# Single-residue changes in a minibinder against an N-acetyltransferase domain-containing protein

The target is an N-acetyltransferase domain-containing protein from Alphaproteobacteria.

Target sequence: MQVRTAETGDAEAMSRILKAITAATGRERPSDVAFVLSTYVRHPAGILCSVAVSELNEVVGFQSLIRAVPGNPYDVEAGGGIIGTHIDPLAHRAGIGKALFAISRAAAASAGFERIDAKIGRGNHAALRYYEALSFRTYREEADAIHKVFEVTTEAS

Starting minibinder sequence: DEEFKRFKEALEKLKEENTDKVEKVEGFPREYKYEFYVYLKNGVIIQVTLSKELKLKLFAGATEEQLKNAEEIMKLIKEEFEKFKKQ

Backbone model:
């Protein structure tokens, strides 16, 4: 398995992953190619969007790291990173999300971020466990979401 | 549910009146709010969150021209919300 920067040609596969997640969870969300291109591949505040590619050359997950600008839709303090993680629920390979985060964490450090924020739906227990396993900690709770943060500068290089 | 349908219809009408700038509207009812996504033809996506108040966020888009077009459409959405509130 390899992790690489997402390209416009990956947008169809990324869209398929979002739709597969909706099919597995029942939670509808924007998922077409136009949404993927605008939000992940070509996000104007994007630092890095990465895809995980299987040995069969299939995209099996992606992770987006963007800069938190004033007025962002996640209500995150400006200046740090915002991360989103999407893994094909039918992929049976361990470590996809860990491999993605290793690259996103390096990109956050290179961008000079001191923190990376994740906004997680309250019922998304798998995502909550994922970010907790990566040492994200909860710092804010809302009716429908939990906010977790990773401290980029808290670990020795 | 009835509020979701009413506001979605208002946004669809806004799209029909602004076809030179607005490509489509999607709506997703949630447990405590309604989320809408207004797609502009220039690649901007406006997230519209409706609860007790209206929240508008630029979900994607950053060029000066994109921001200018987004501000125009956001103003129209705010006007629709003011009408919606009076009903």

All structures and binding effects described here are computational predictions rather than measurements.

## 1. Candidate F59S

Binder F59, on strand 4, rests against target F35, T39, P73 and Y74, and its backbone hydrogen-bonds to target H43. In the complex, F59S is predicted to reduce affinity sharply. The variant cannot be placed reliably on the target. Serine is probably too small and polar to fill the space the ring occupies between the target's helix and loop.

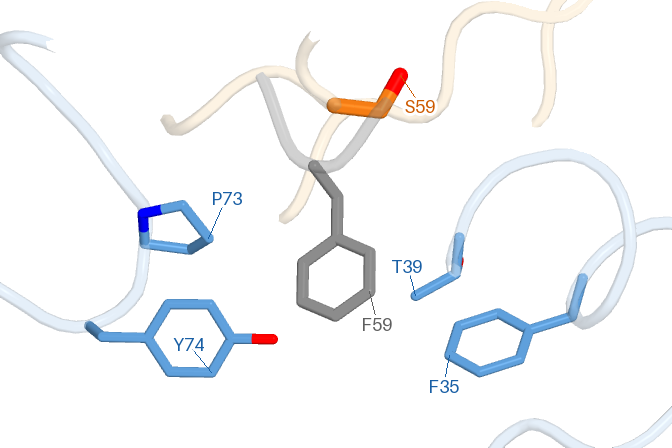
F59S laid onto the earlier design's pose beside target F35, T39, P73 and Y74, with the old side chain gray, the new one orange and target residues blue. Each close-up shows one of several predicted models, with close polar atoms joined by dashes; the text follows the consensus of the predictions, so the two can differ.

## 2. Candidate R30A

Binder R30, in a loop, hydrogen-bonds to the backbone of target E28 but lies near the like charge of target R27. Judged against the working design, the modelled hold of R30A is looser. Its binding pose is uncertain. The hydrogen bond may be worth more than the repulsion costs.

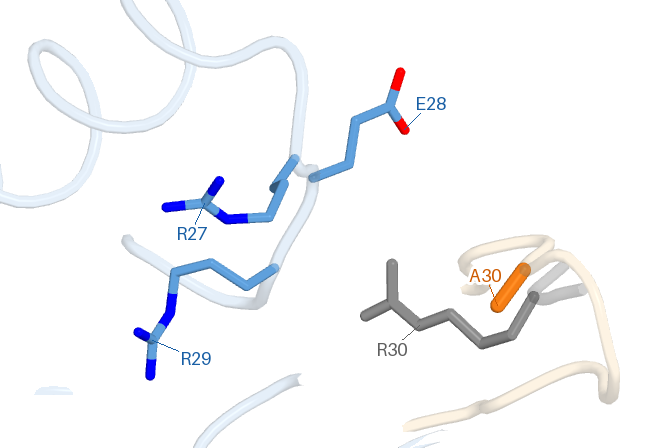
R30A with target R27, E28 and R29.

## 3. Candidate F28L

Binder F28, on strand 1, lies against the target loop formed by E28, R29 and P30. Computation places F28L far below the working design. No dependable pose emerges. Leucine is still hydrophobic, so this loop probably needs the broad, flat face of a ring.

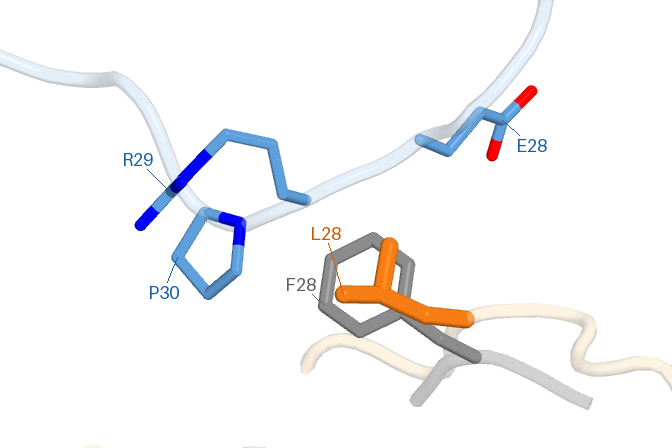
F28L with target E28, R29 and P30.

## 4. Candidate G43L

Binder G43, on strand 3, makes a backbone hydrogen bond to target S38. G43L is predicted to be roughly neutral for affinity. The hydrogen bond persists and the leucine meets target R42, while binder F59 loses touch with target Y74. The gain and loss may offset each other, and the change is not kept.

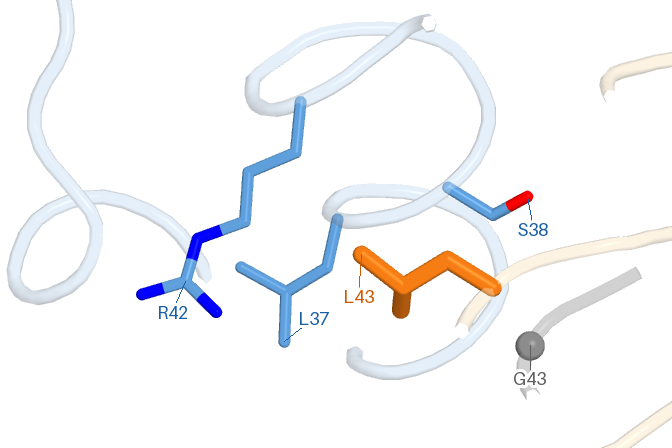
G43L with target L37, S38 and R42.

## 5. Candidate E26L

Binder E26, on strand 1, sits close to target D32, and both are negatively charged. Relative to the working design, E26L has a firmer predicted hold on the target. The leucine settles against target P30, and binder Y39 now contacts and hydrogen-bonds to D32, although binder F59 loses target Y74. Replacing a repulsive charge with a nonpolar contact probably lets this edge of the binder seat more closely. E26L is carried into the working design.

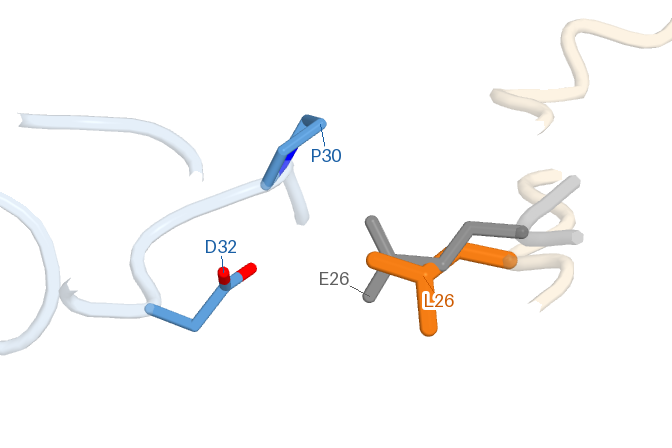
E26L with target P30 and D32.

## 6. Candidate K24I

Binder K24, on strand 1, forms a salt bridge with target D32. The prediction ranks K24I well beneath the working design, by a large margin. The complex has no well-defined pose. Isoleucine cannot pair with a carboxylate, which suggests that D32 needs a positive partner here and that removing charge near it is not helpful in itself.

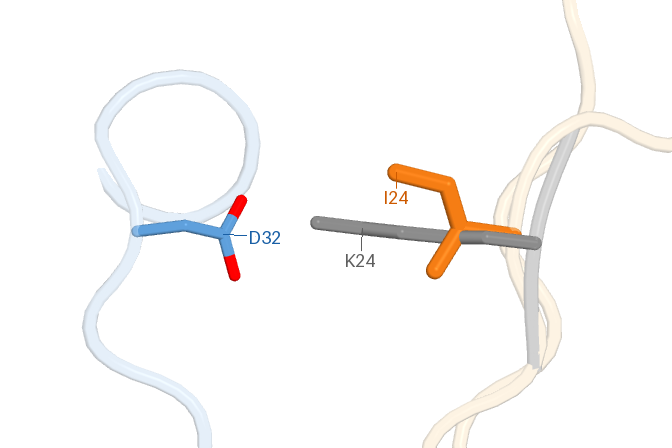
K24I laid onto the earlier design's pose, with target D32.

## 7. Candidate F59Y

In the working design, binder F59 contacts target F35, T39 and P73. F59Y is computed to leave affinity about unchanged. Tyrosine keeps these contacts and adds a hydrogen bond to target Y74. Together with F59S, this suggests that the ring is what matters, while the new bond may only repay the cost of taking a hydroxyl out of water. F59 is retained.

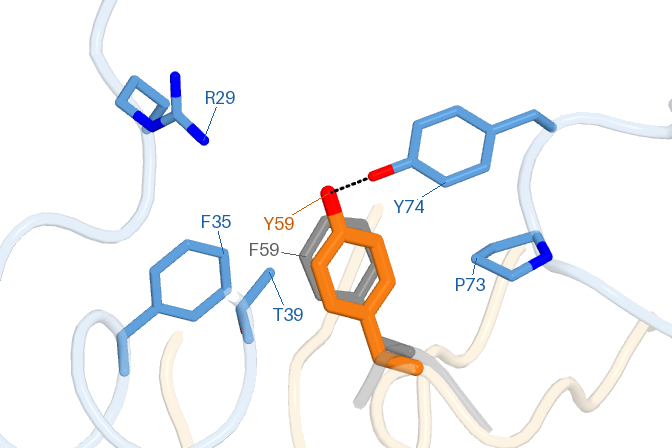
F59Y with target R29, F35, T39, P73 and Y74.

## 8. Candidate E35Y

Binder E35, on strand 2, only grazes target R27. Compared with the working design, the expected hold of E35Y is looser. The tyrosine merely brushes target D144. Binder Y32 gains contact with D144, and binder K57 hydrogen-bonds to the backbone of target N72. However, binder L26, Y39 and I45 lose contact with target P30, F35 and S38, respectively. The bulkier residue may shift the binder away from more useful packing.

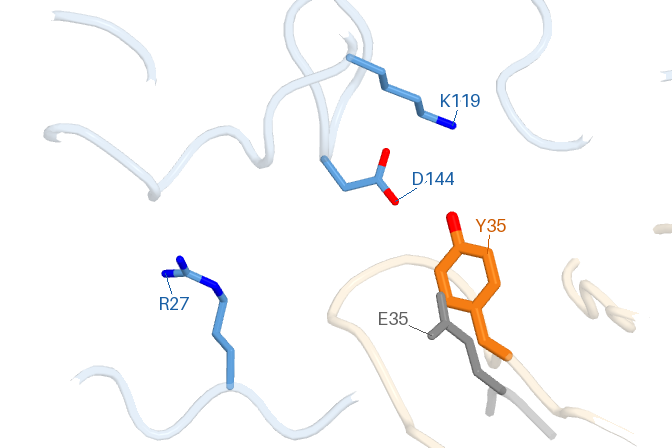
E35Y with target R27, K119 and D144.

## 9. Candidate A60K

Binder A60, in the loop after strand 4, sits against target S38. Modelling against the target puts A60K far below the working design. The lysine gives up S38 and makes only glancing contact with target P44. Binder R30 now touches target R27, while binder L26 and Y39 lose target P30 and F35, respectively. A long, charged side chain probably cannot fit where the methyl group does, and so displaces the binder.

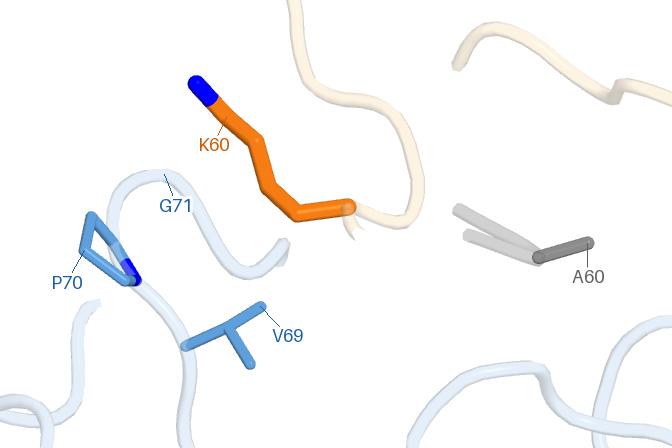
A60K with target V69, P70 and G71, the old binder laid onto the new pose.

## 10. Candidate G61A

Binder G61, in the same loop, lightly touches target H43 and P44. For the bound complex, G61A is predicted to enhance affinity. The alanine itself only skims target P44 and V69, but neighbouring binder A62 comes to rest against P44. Alanine allows fewer backbone conformations than glycine and may steady the loop in a shape that suits the target. G61A joins E26L in the working design.

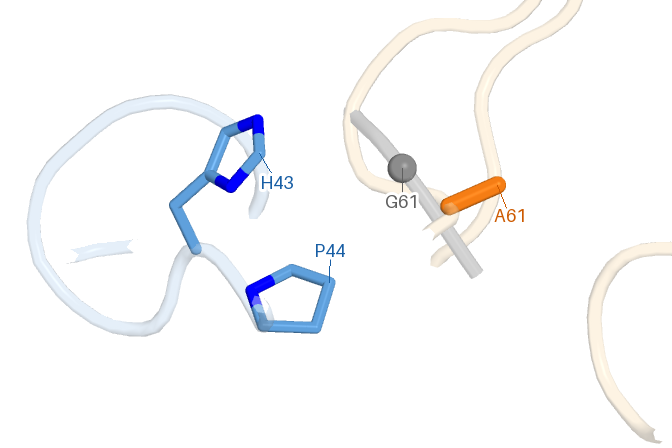
G61A with target H43 and P44.

## 11. Candidate I45L

Binder I45, on strand 3, leans against target F35. Set against the working design, I45L has a much looser modelled hold. Its placement on the target is unreliable. The two side chains match in size and hydrophobicity, so shape is the likely cause. Isoleucine branches next to the backbone, which suits a strand and may position it better against F35.

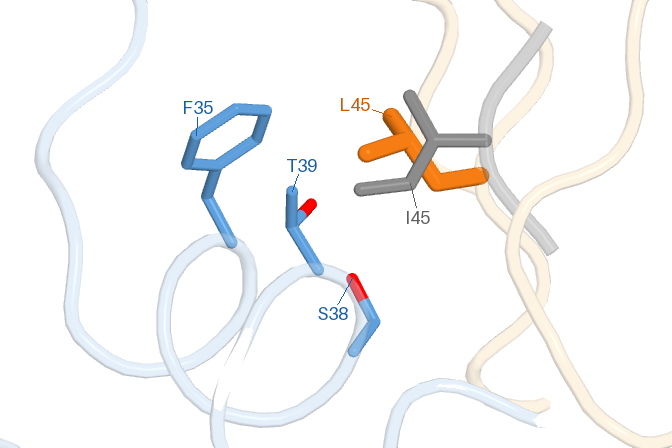
I45L with target F35, S38 and T39.

## 12. Candidate L58Y

Binder L58, on strand 4, makes marginal contact with target P73. The computed ranking places L58Y below the working design. The tyrosine remains at the fringe of target G71 and P73. Binder F59 gains a backbone hydrogen bond to target H43, while binder Y39 loses target A34. These small shifts do not clearly explain the decline.

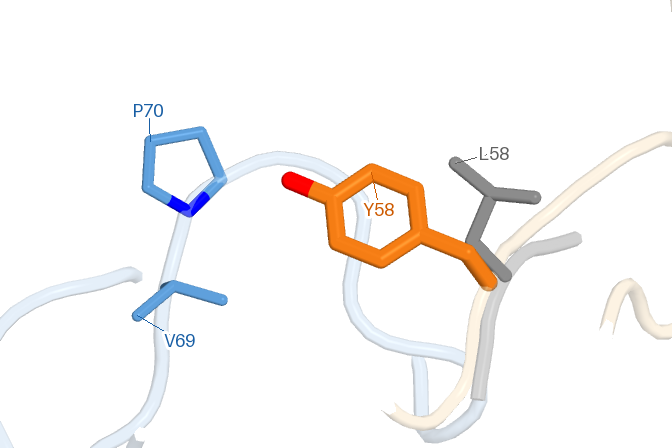
L58Y with target V69 and P70.

## 13. Candidate T63Y

Binder T63, in the loop leading to helix 2, has no persistent contact with the target. T63Y is an affinity-enhancing change in the predicted complex. The tyrosine lies against target P44, as binder Q66 now does too. Binder A62 reaches target V69, and binder F59 trades target F35 for Y74. Aromatic rings stack well on proline, and this pairing probably extends the interface and anchors the loop. T63Y is added to the working design.

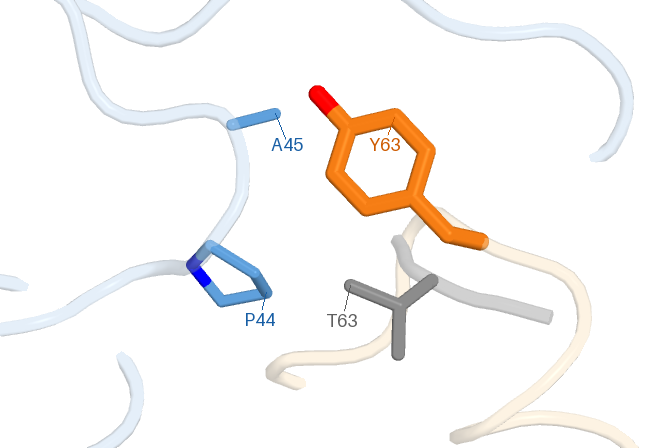
T63Y with target P44 and A45.

## 14. Candidate Y39F

Binder Y39, on strand 2, hydrogen-bonds to target D32 and sits against D32, A34 and F35. Judged against the working design, the predicted hold of Y39F is far looser. The phenylalanine keeps only F35. Farther away, binder F59, A62 and Q66 lose target Y74, V69 and P44, respectively. Since only a hydroxyl is removed, its bond to D32 probably helps align the whole binder.

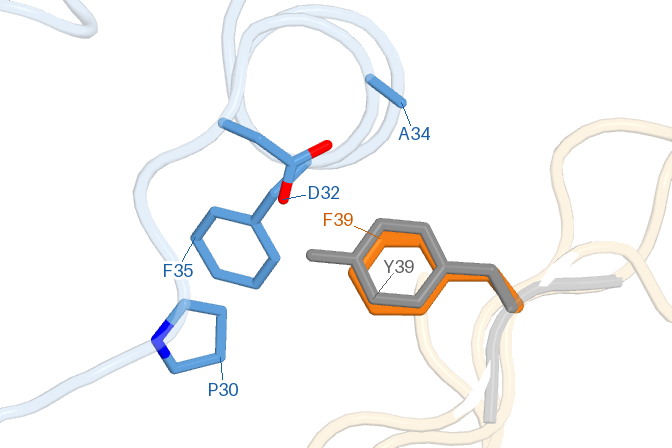
Y39F with target P30, D32, A34 and F35.

## 15. Candidate Y37R

Binder Y37, on strand 2, rests on target P30. Computation ranks Y37R far below the working design. Arginine still reaches P30, but binder L26 no longer does, and binder K57 loses both its packing and its hydrogen bond with target P73. Binder Y32 gains target A143 and D144, while binder K33 approaches the like charge of target K119. A flexible, charged side chain probably supports the packing around P30 less well than a ring.

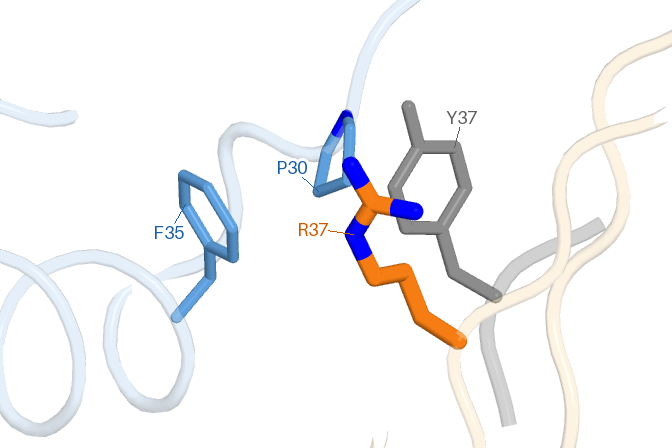
Y37R with target P30 and F35.

## 16. Candidate K78R

Binder K78, on helix 2, makes no lasting contact with the target. K78R is expected to be about neutral for affinity. The arginine also stays clear of the target, and keeping the same charge away from the interface plausibly alters little. The change is not kept.

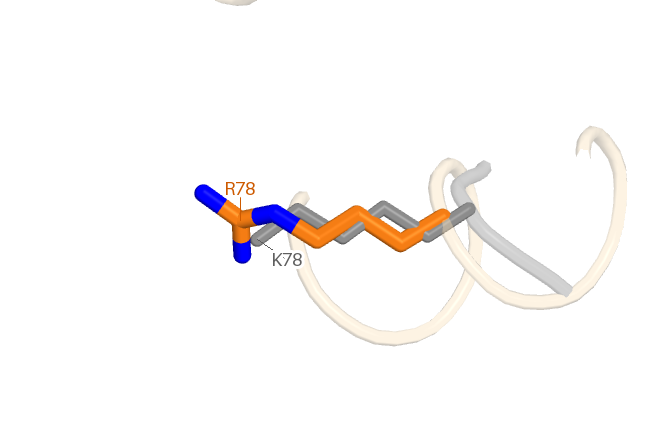
K78R, with no target residue close enough to be drawn.

## Final design and target preferences

The best design overall carries E26L, G61A and T63Y. It is predicted to bind far better than the starting design, and its interface is modelled with confidence.

Final minibinder sequence: DEEFKRFKEALEKLKEENTDKVEKVLGFPREYKYEFYVYLKNGVIIQVTLSKELKLKLFAAAYEEQLKNAEEIMKLIKEEFEKFKKQ

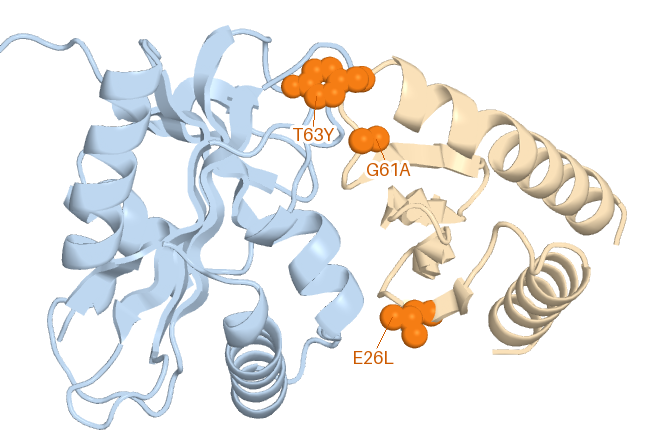
The whole final complex, with the target pale blue, the binder pale orange and side chains that differ from the start shown as orange spheres.

Around target P30, the predictions favor aromatic rings at binder positions 28 and 37 and leucine at 26. Target D32 appears to want complementary partners, namely lysine at binder 24 and a tyrosine hydroxyl at binder 39, with no acidic residue at 26. Arginine at binder 30 is preferred to alanine despite the nearby target R27.

Along the target helix bearing F35, S38 and T39, the predictions favor isoleucine at binder 45, a small residue at 60, and phenylalanine or tyrosine at 59, which also reaches target P73. Near target P44, they favor alanine over glycine at binder 61 and tyrosine at 63. Salt bridges from binder K33 to target D144 and from binder K57 to target D75 are present in the final model, but neither position is varied. Binder positions 43 and 78 tolerate the changes tried.

The predictions argue against removing the interface rings or the partners of target D32, placing a long charged side chain at binder 37 or 60, and putting tyrosine at the marginal positions 35 and 58. Even conservative changes such as I45L and Y39F are best avoided where shape or a hydroxyl appears to set the fit.